User: The target is nucleoside 2-deoxyribosyltransferase from Pseudomonadota: MKRIYIAGPMTGMPDLNFPAFHAAAGALRGEGYDVVNPAEINADPAAGWLECMRKDIRELVTCEAIYLLPGWEGSRGARLEARIAEGLGFQMIFAEVARAEMEVM

The starting nanobody, numbered sequentially along its chain, is: EVQLVESGGGLVQPGGSLRLSCAASGFIFGYRYMSWVRQAPGKGLEWIGRIRYDGTTDYNPSLKSLVTISRDNSKNTLYLQMNSLRAEDTATYYCARHSVFNPNTLDIWGQGTTVTVSS

Predicted starting complex, target first:
């Protein structure tokens, strides 16, 4: 079973953007995938950024795919995770696609 | 099993309004992106719009002024409000669920509900 890591913006977001992470995790798990959800790993809002990133990267390297939430391009952490995932040959999955692609139904 | 069931179609006069419903079952509706799609007689599929888990929407630009998509996650129901209907809006209307793994793909479709706009 493919193990999928969820990446996206957290810092500075309302509720650390946890609702978006949990919705993605719930949808993917509902399809039977094994999911690493950073909102579940790093639930302590007092933890430092580097501490969280080290834990996150440790889990990321165990995965085969990365699921990129909207706004990931504006997050330093998510950009780093995406770069690592690309370098490791992950399947790159985007939670949203451009509208033009939807017109080819 | 996973099912989507549309309702609310029928005959409506030009200039009229209609609200379609889509009842979802067999999956956690509140986590999923959903779309409405229509097919006029003898024509191809036309994407109407998408609604995210949090209620935010994207629309086909050619239809944006005519339609509003909404959802009630507590009722597992998706809605399509159509206003100022014209004969060219005559079609079968489908609700569909987005695949999480291939997000530009619709993996589950309803049977459709038919809207006829006629004098």

Reply: All structures and outcomes here are computed predictions, with no experimental check behind them.

User: What happens when the binder takes Y to L at position 31 and F to W at position 101?

Reply: This variant scores far below the starting design, our first reference. There, binder Y31 lies against the target's helical A23, G26 and A27, while F101 meets target K2, I4, Y33, Q91 and I93. Leucine may cover the helix poorly, or tryptophan may be too bulky, but no reliable pose emerges to tell.

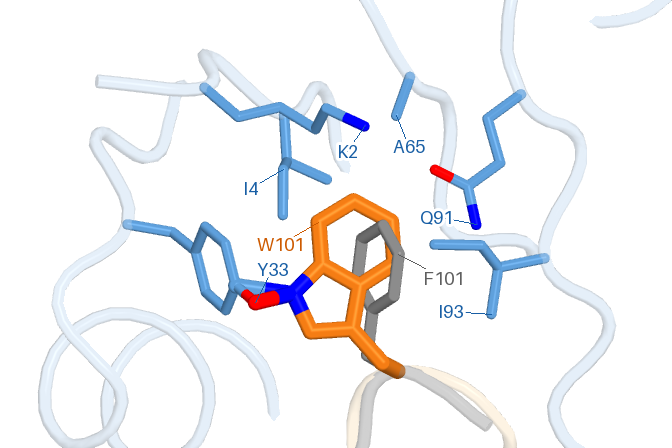
F to W at position 101, old side chain gray and new orange, with target K2, I4, Y33 and I93 in blue. Only one of the repeated predictions is pictured each time, with dashes for its possible hydrogen bonds; only those that persist from model to model count as bonds in the text.

User: What about Y to N at position 31, R to A at 32, H to I at 98 and D to G at 107?

Reply: The calculation strongly disfavors them. They remove the binder's Y31 ring, R32's salt bridge to target E31 and the histidine touching target M102. Losing binder D107 might ease repulsion from target E31, but any relief seems outweighed, and the new placement is uncertain.

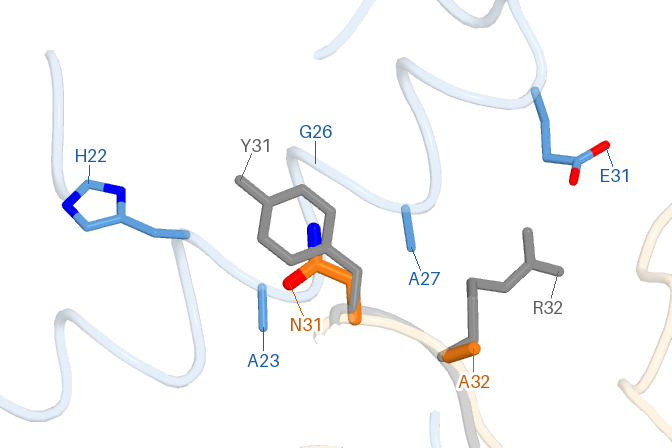
Y to N at position 31 and R to A at 32, overlaid on the reference pose near target A23, A27 and E31.

User: And R to Y at position 32, R to I at 52, V to I at 100 and P to A at 103?

Reply: These swaps are predicted to be harmful. In the reference, the arginines pair with target E31 and E96, the valine meets target A27, L28 and E31, and the proline touches target A95. Lost charge pairing is a plausible cause, though the new contacts are unresolved.

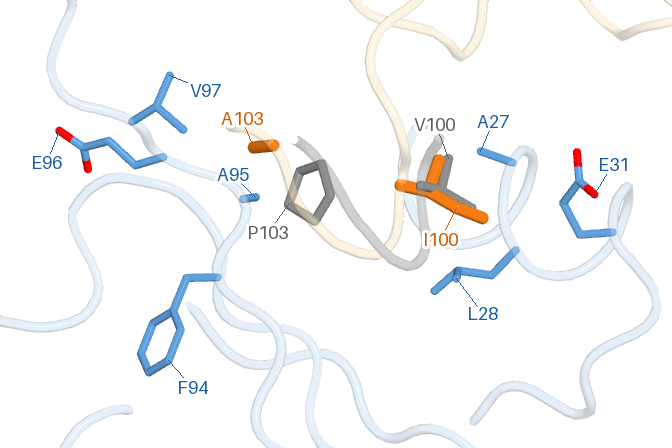
V to I at position 100 and P to A at 103, with target A27, L28, E31 and A95.

User: How do Y to D at position 31 and F to L at 101 fare?

Reply: They are computed to be highly unfavorable. No dependable pose results, but aspartate would bring charge to the nonpolar patch at target A23 and A27, and leucine offers less surface toward target Y33.

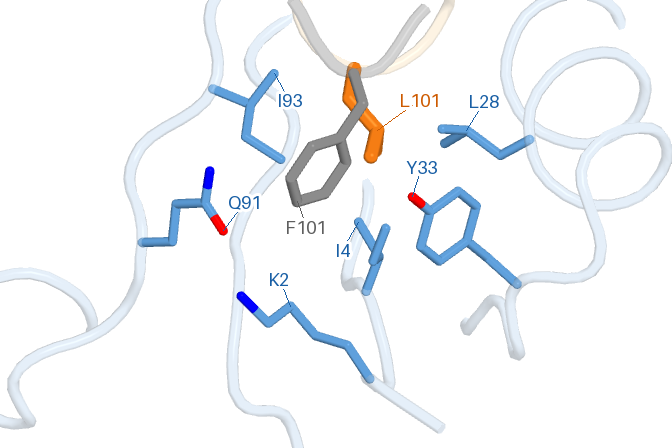
F to L at position 101, overlaid on the reference pose beside target I4, L28, Y33 and I93.

User: What comes of G to S at position 30, R to Y at 50, N to R at 102 and L to F at 106?

Reply: This variant scores above the reference and replaces it. Binder position 50 trades a salt bridge with target E96 for packing against V97. Binder F106 meets target M102 and V104, where leucine touches M105. Binder R102 gains a salt bridge to target E103, while S30, like the glycine, has no lasting contact.

Elsewhere, binder D58 pairs with target R99 and binder N104 hydrogen bonds to the target's A98 backbone, although binder R52 loses target E96. Aromatic rings may suit this stretch of valines and methionines, but no single swap can take the credit.

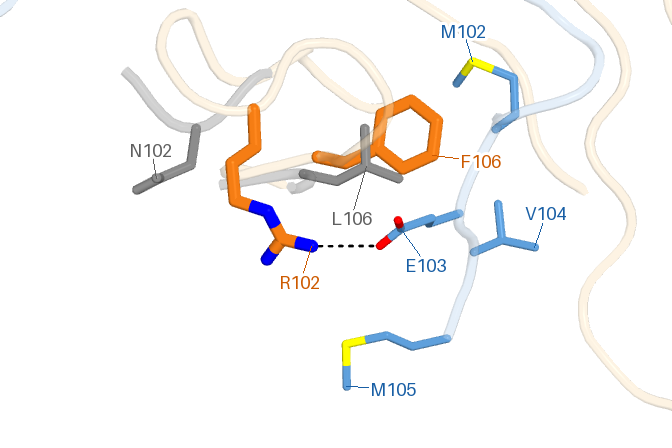
L to F at position 106 and N to R at 102, with target M102, E103, V104 and M105.

User: What about Y to P at position 33, P to G at 103, N to S at 104 and F to Y at 106?

Reply: They are predicted to destabilize the complex greatly. The original residues contact, in order, target V97, A95, the region around A98 and E101, and M102 with V104. The variant cannot be placed reliably; adding one proline and removing another may disturb the binder's backbone, and serine may be too short for asparagine's hydrogen bonds.

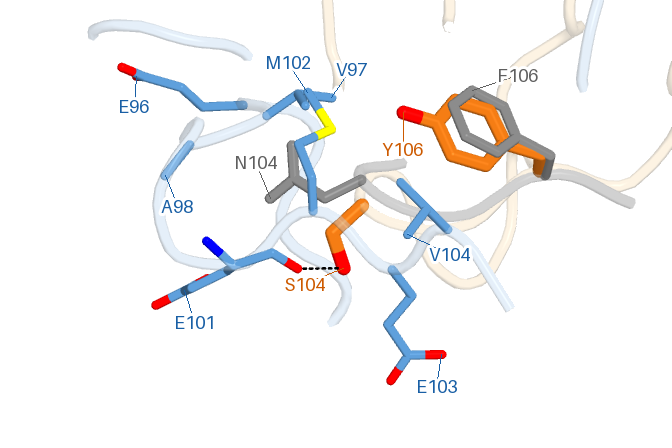
N to S at position 104 and F to Y at 106, with target A98, E101, M102 and V104.

User: And I to T at position 28 with R to N at 102?

Reply: The calculation favors this pair, which makes the new reference. Binder position 28 has no persistent contact either way, and restoring N102 gives up the salt bridge to target E103. Binder framework residues V37 and W47 gain target M105, and W47 also reaches E103, while some other contacts lapse. These changes do not clearly explain the gain.

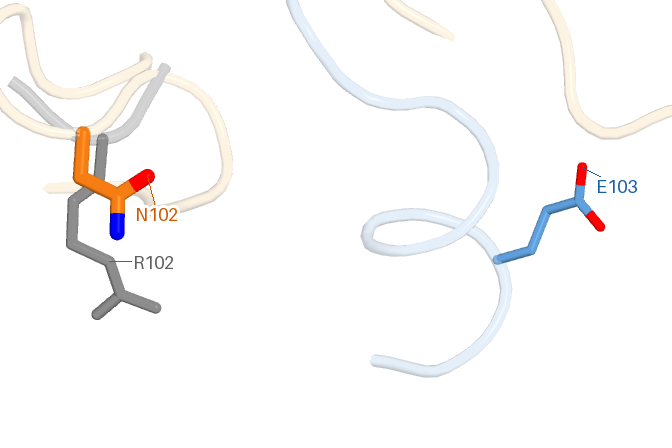
R to N at position 102, with target E103.

User: How about R to Y at position 32, Y to R at 50, R to I at 52 and F to L at 101?

Reply: The result scores far below the reference. Binder Y32 makes a hydrogen bond to target E31 in place of a salt bridge. Binder R50 still reaches target V97, but I52 loses target P70, and L101 keeps target Y33 while losing L28. Weaker charge pairing and thinner packing may both contribute.

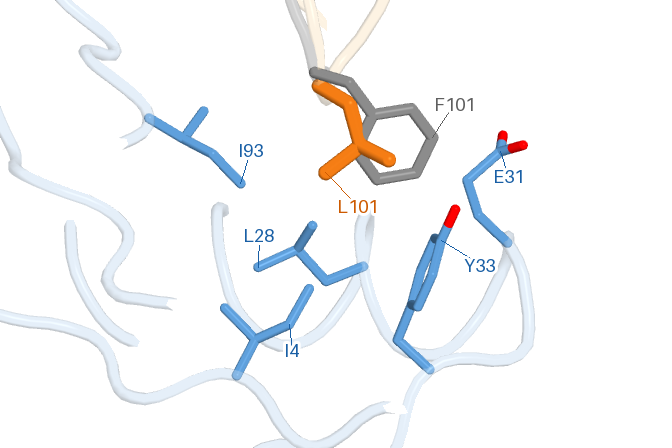
F to L at position 101, with target I4, L28, Y33 and I93.

User: What do D to W at position 58 and H to Y at 98 do?

Reply: They are predicted to be very harmful. Tryptophan cannot reproduce binder D58's salt bridge to target R99, and tyrosine may crowd the spot where binder H98 meets target V97. Without a trustworthy pose, both reasons are tentative.

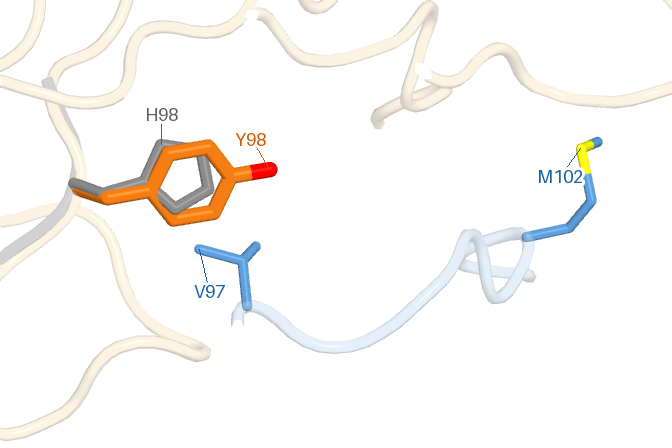
H to Y at position 98, with target V97 and M102.

User: And Y to L at position 31, Y to F at 33, Y to W at 53 and N to M at 104?

Reply: This set is computed to be very unfavorable. In the reference, binder Y31 covers the helix, binder Y33 touches target V97, and binder Y53 and N104 hydrogen bond to the target backbone at A20 and A98. The replacements probably disrupt those bonds, though their placement is unclear.

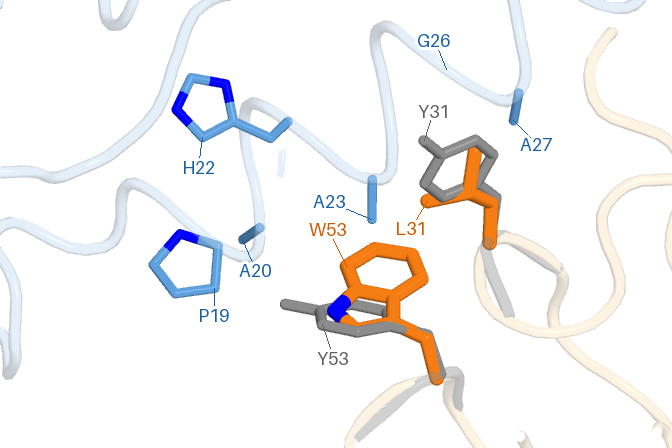
Y to W at position 53 and Y to L at 31, overlaid on the reference pose near target P19, A20, A23 and A27.

User: What about Y to N at position 31 with V to H at 100?

Reply: The pair is heavily disfavored by the calculation. Binder Y31 and V100 together cover target A23, G26, A27 and L28. More polar replacements likely suit this nonpolar surface poorly, and no settled pose appears.

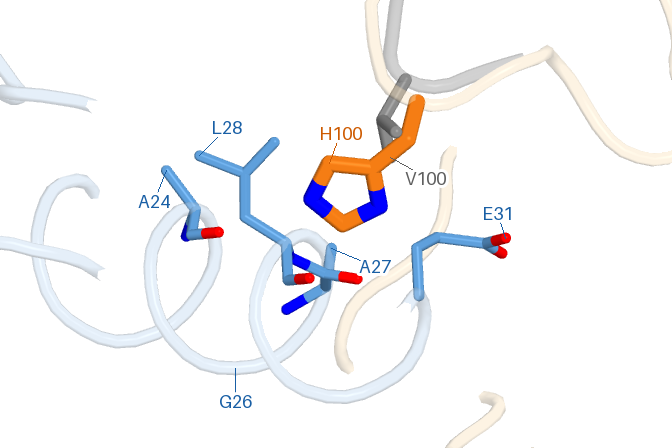
V to H at position 100, overlaid on the reference pose beside target A27, L28 and E31.

User: How do Y to A at position 31, R to H at 32, D to T at 58 and N to Y at 104 compare?

Reply: They score far below the reference. The new arrangement is uncertain, but the binder gives up a ring on the helix, charged partners for target E31 and R99, and the asparagine bonded to target A98. Any of these could matter.

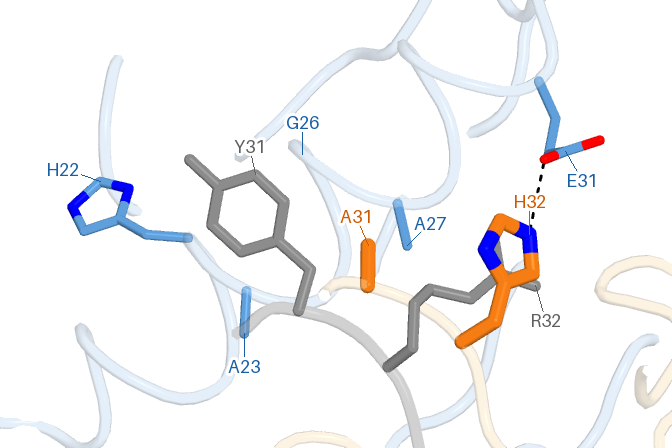
Y to A at position 31 and R to H at 32, with target A23, G26, A27 and E31.

User: And R to S at position 52, Y to R at 59, R to S at 97 and F to R at 101?

Reply: These are predicted to destabilize the complex severely. The serines lose the contact with target P70 and a salt bridge to target E31. Binder R101 hydrogen bonds to target Y33 but leaves L28, and position 59 only grazes target R99 either way. The added arginines apparently cannot replace those removed.

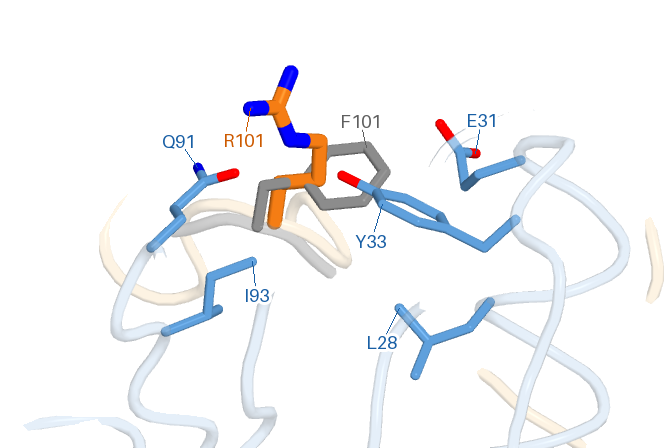
F to R at position 101, with target L28, E31 and Y33.

User: What follows from D to N at position 58, Y to W at 59, R to L at 97 and H to Q at 98?

Reply: The calculation strongly disfavors this variant. Binder D58 and R97, partners of target R99 and E31, become neutral, and the histidine against target V97 is replaced. Lost salt bridges are a reasonable suspect, with no credible pose to confirm it.

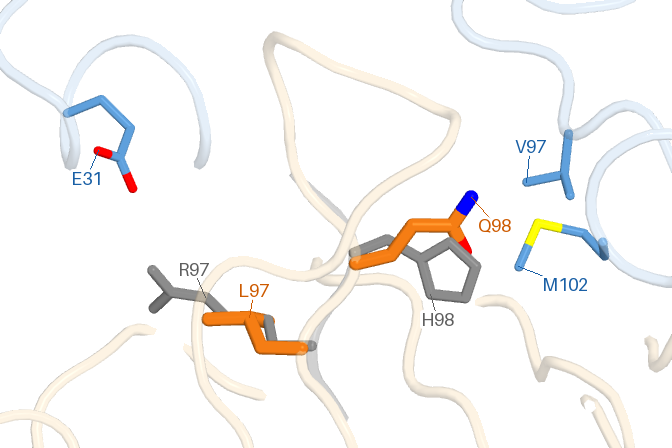
H to Q at position 98 and R to L at 97, overlaid on the reference pose near target E31, V97 and M102.

User: What about Y to Q at position 31 and D to N at 107?

Reply: Together they score below the reference. Binder N107 turns a like-charge encounter with target E31 into a hydrogen bond. However, binder Q31 keeps target A23 and G26 but loses A27, and binder Y53 loses target P19 and its bond to A20. Poorer helix coverage may outweigh the charge relief.

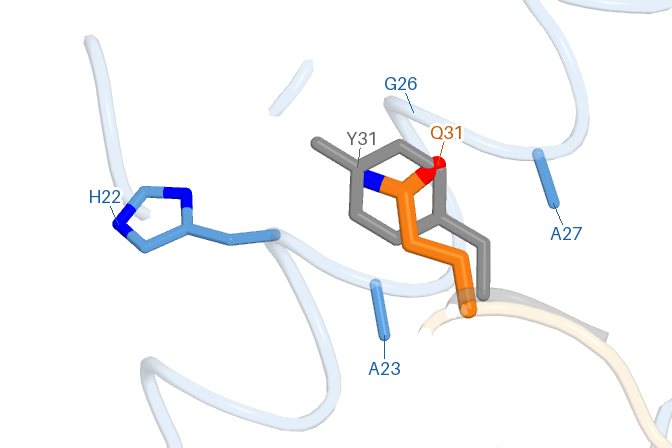
Y to Q at position 31, with target H22, A23, G26 and A27.

User: And R to Y at position 32, D to N at 58, H to L at 98 and F to L at 106?

Reply: The combination is predicted to be highly harmful. Binder Y32 exchanges the salt bridge to target E31 for a hydrogen bond, N58 loses target R99, and L98 merely brushes target V97 and M102. Binder L106 keeps target M102, but it, V37 and W47 all lose target M105. Both charge and packing probably matter.

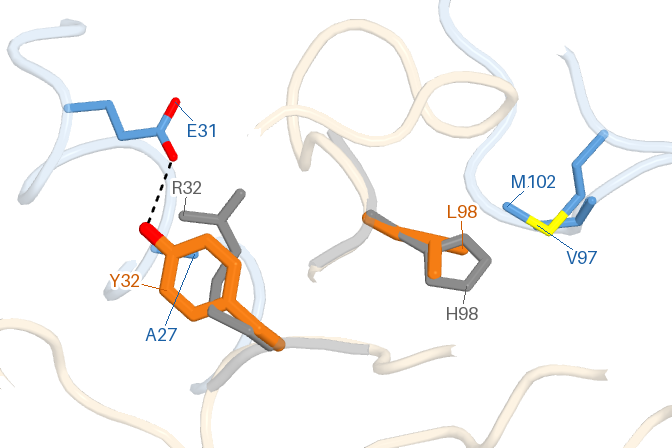
R to Y at position 32 and H to L at 98, with target A27, E31, V97 and M102.

User: How does D to N at position 58 do with F to Y at 106?

Reply: This pair is computed to be strongly unfavorable. Binder N58 drops the salt bridge to target R99, and Y106 retains target M102 without M105. The binder shifts, its W47 losing target M102 and E103. The missing charge or a hydroxyl among methionines could be responsible.

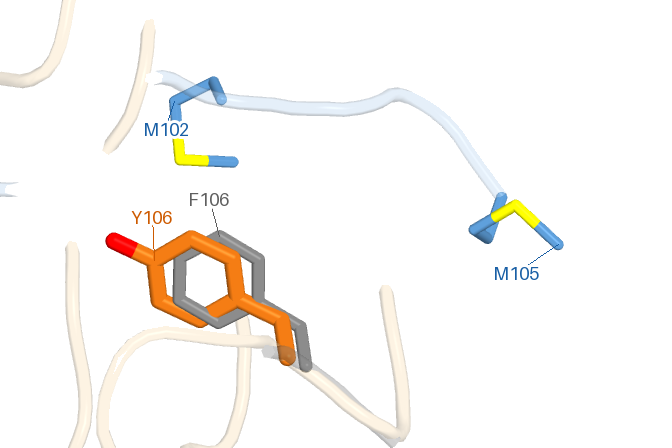
F to Y at position 106, with target M102 and M105.

User: What about Y to F at position 31 and R to G at 97?

Reply: The variant scores far below the reference. Binder F31 preserves the contacts with target A23, G26 and A27, whereas G97 loses the salt bridge to target E31. That suggests position 97 is the problem, perhaps also through added flexibility, although the swap is not isolated.

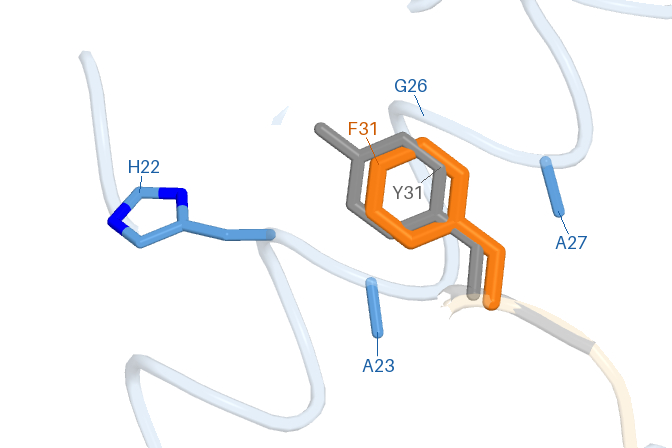
Y to F at position 31, with target A23, G26 and A27.

User: And Y to T at position 31, R to M at 52, D to E at 58 and N to V at 104?

Reply: They are predicted to destabilize the complex greatly. Threonine offers the helix less surface, methionine replaces the arginine against target P70, and valine's side chain cannot hydrogen bond to target A98. Glutamate keeps the charge suited to target R99, but the pose is too uncertain to show whether they pair.

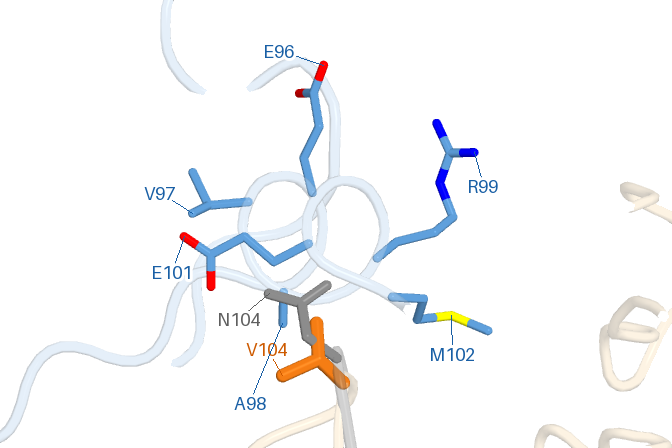
N to V at position 104, with target V97, A98 and E101.

User: Which design is best overall?

Reply: The reference carrying I to T at position 28, G to S at 30, R to Y at 50 and L to F at 106 scores far above the start, with a confidently predicted interface: EVQLVESGGGLVQPGGSLRLSCAASGFTFSYRYMSWVRQAPGKGLEWIGYIRYDGTTDYNPSLKSLVTISRDNSKNTLYLQMNSLRAEDTATYYCARHSVFNPNTFDIWGQGTTVTVSS

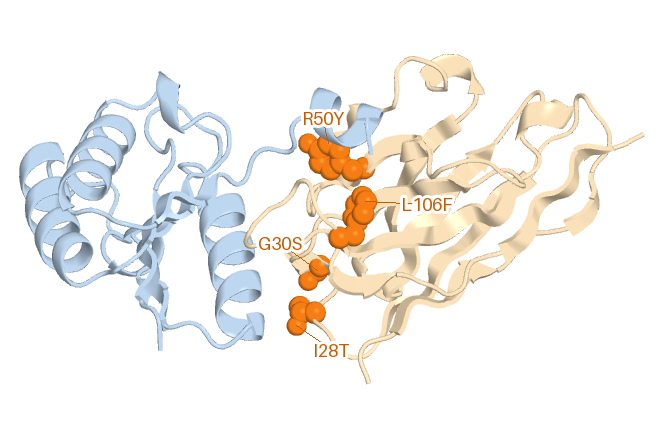
The final complex, target pale blue and binder pale orange, with side chains that differ from the start as orange spheres.

User: What does this target want from a binder?

Reply: The predictions favor broad, largely nonpolar cover for the target helix: binder Y53 at target P19 and A20, a ring at position 31 over target A23, G26 and A27, and binder V100 and F101 around target L28. Along the target's tail, they favor binder Y33 and Y50 against target V97, binder N104 bonded to the target's A98 backbone, and binder F106 and W47 against target M102 and M105.

They also favor matched charges, with binder R32 and R97 at target E31 and binder D58 at target R99. Variants that neutralize these binder residues, or replace the rings at 31, 101 or 106 with smaller or more polar side chains, score below their references. Because the swaps come in groups, each individual preference remains an inference.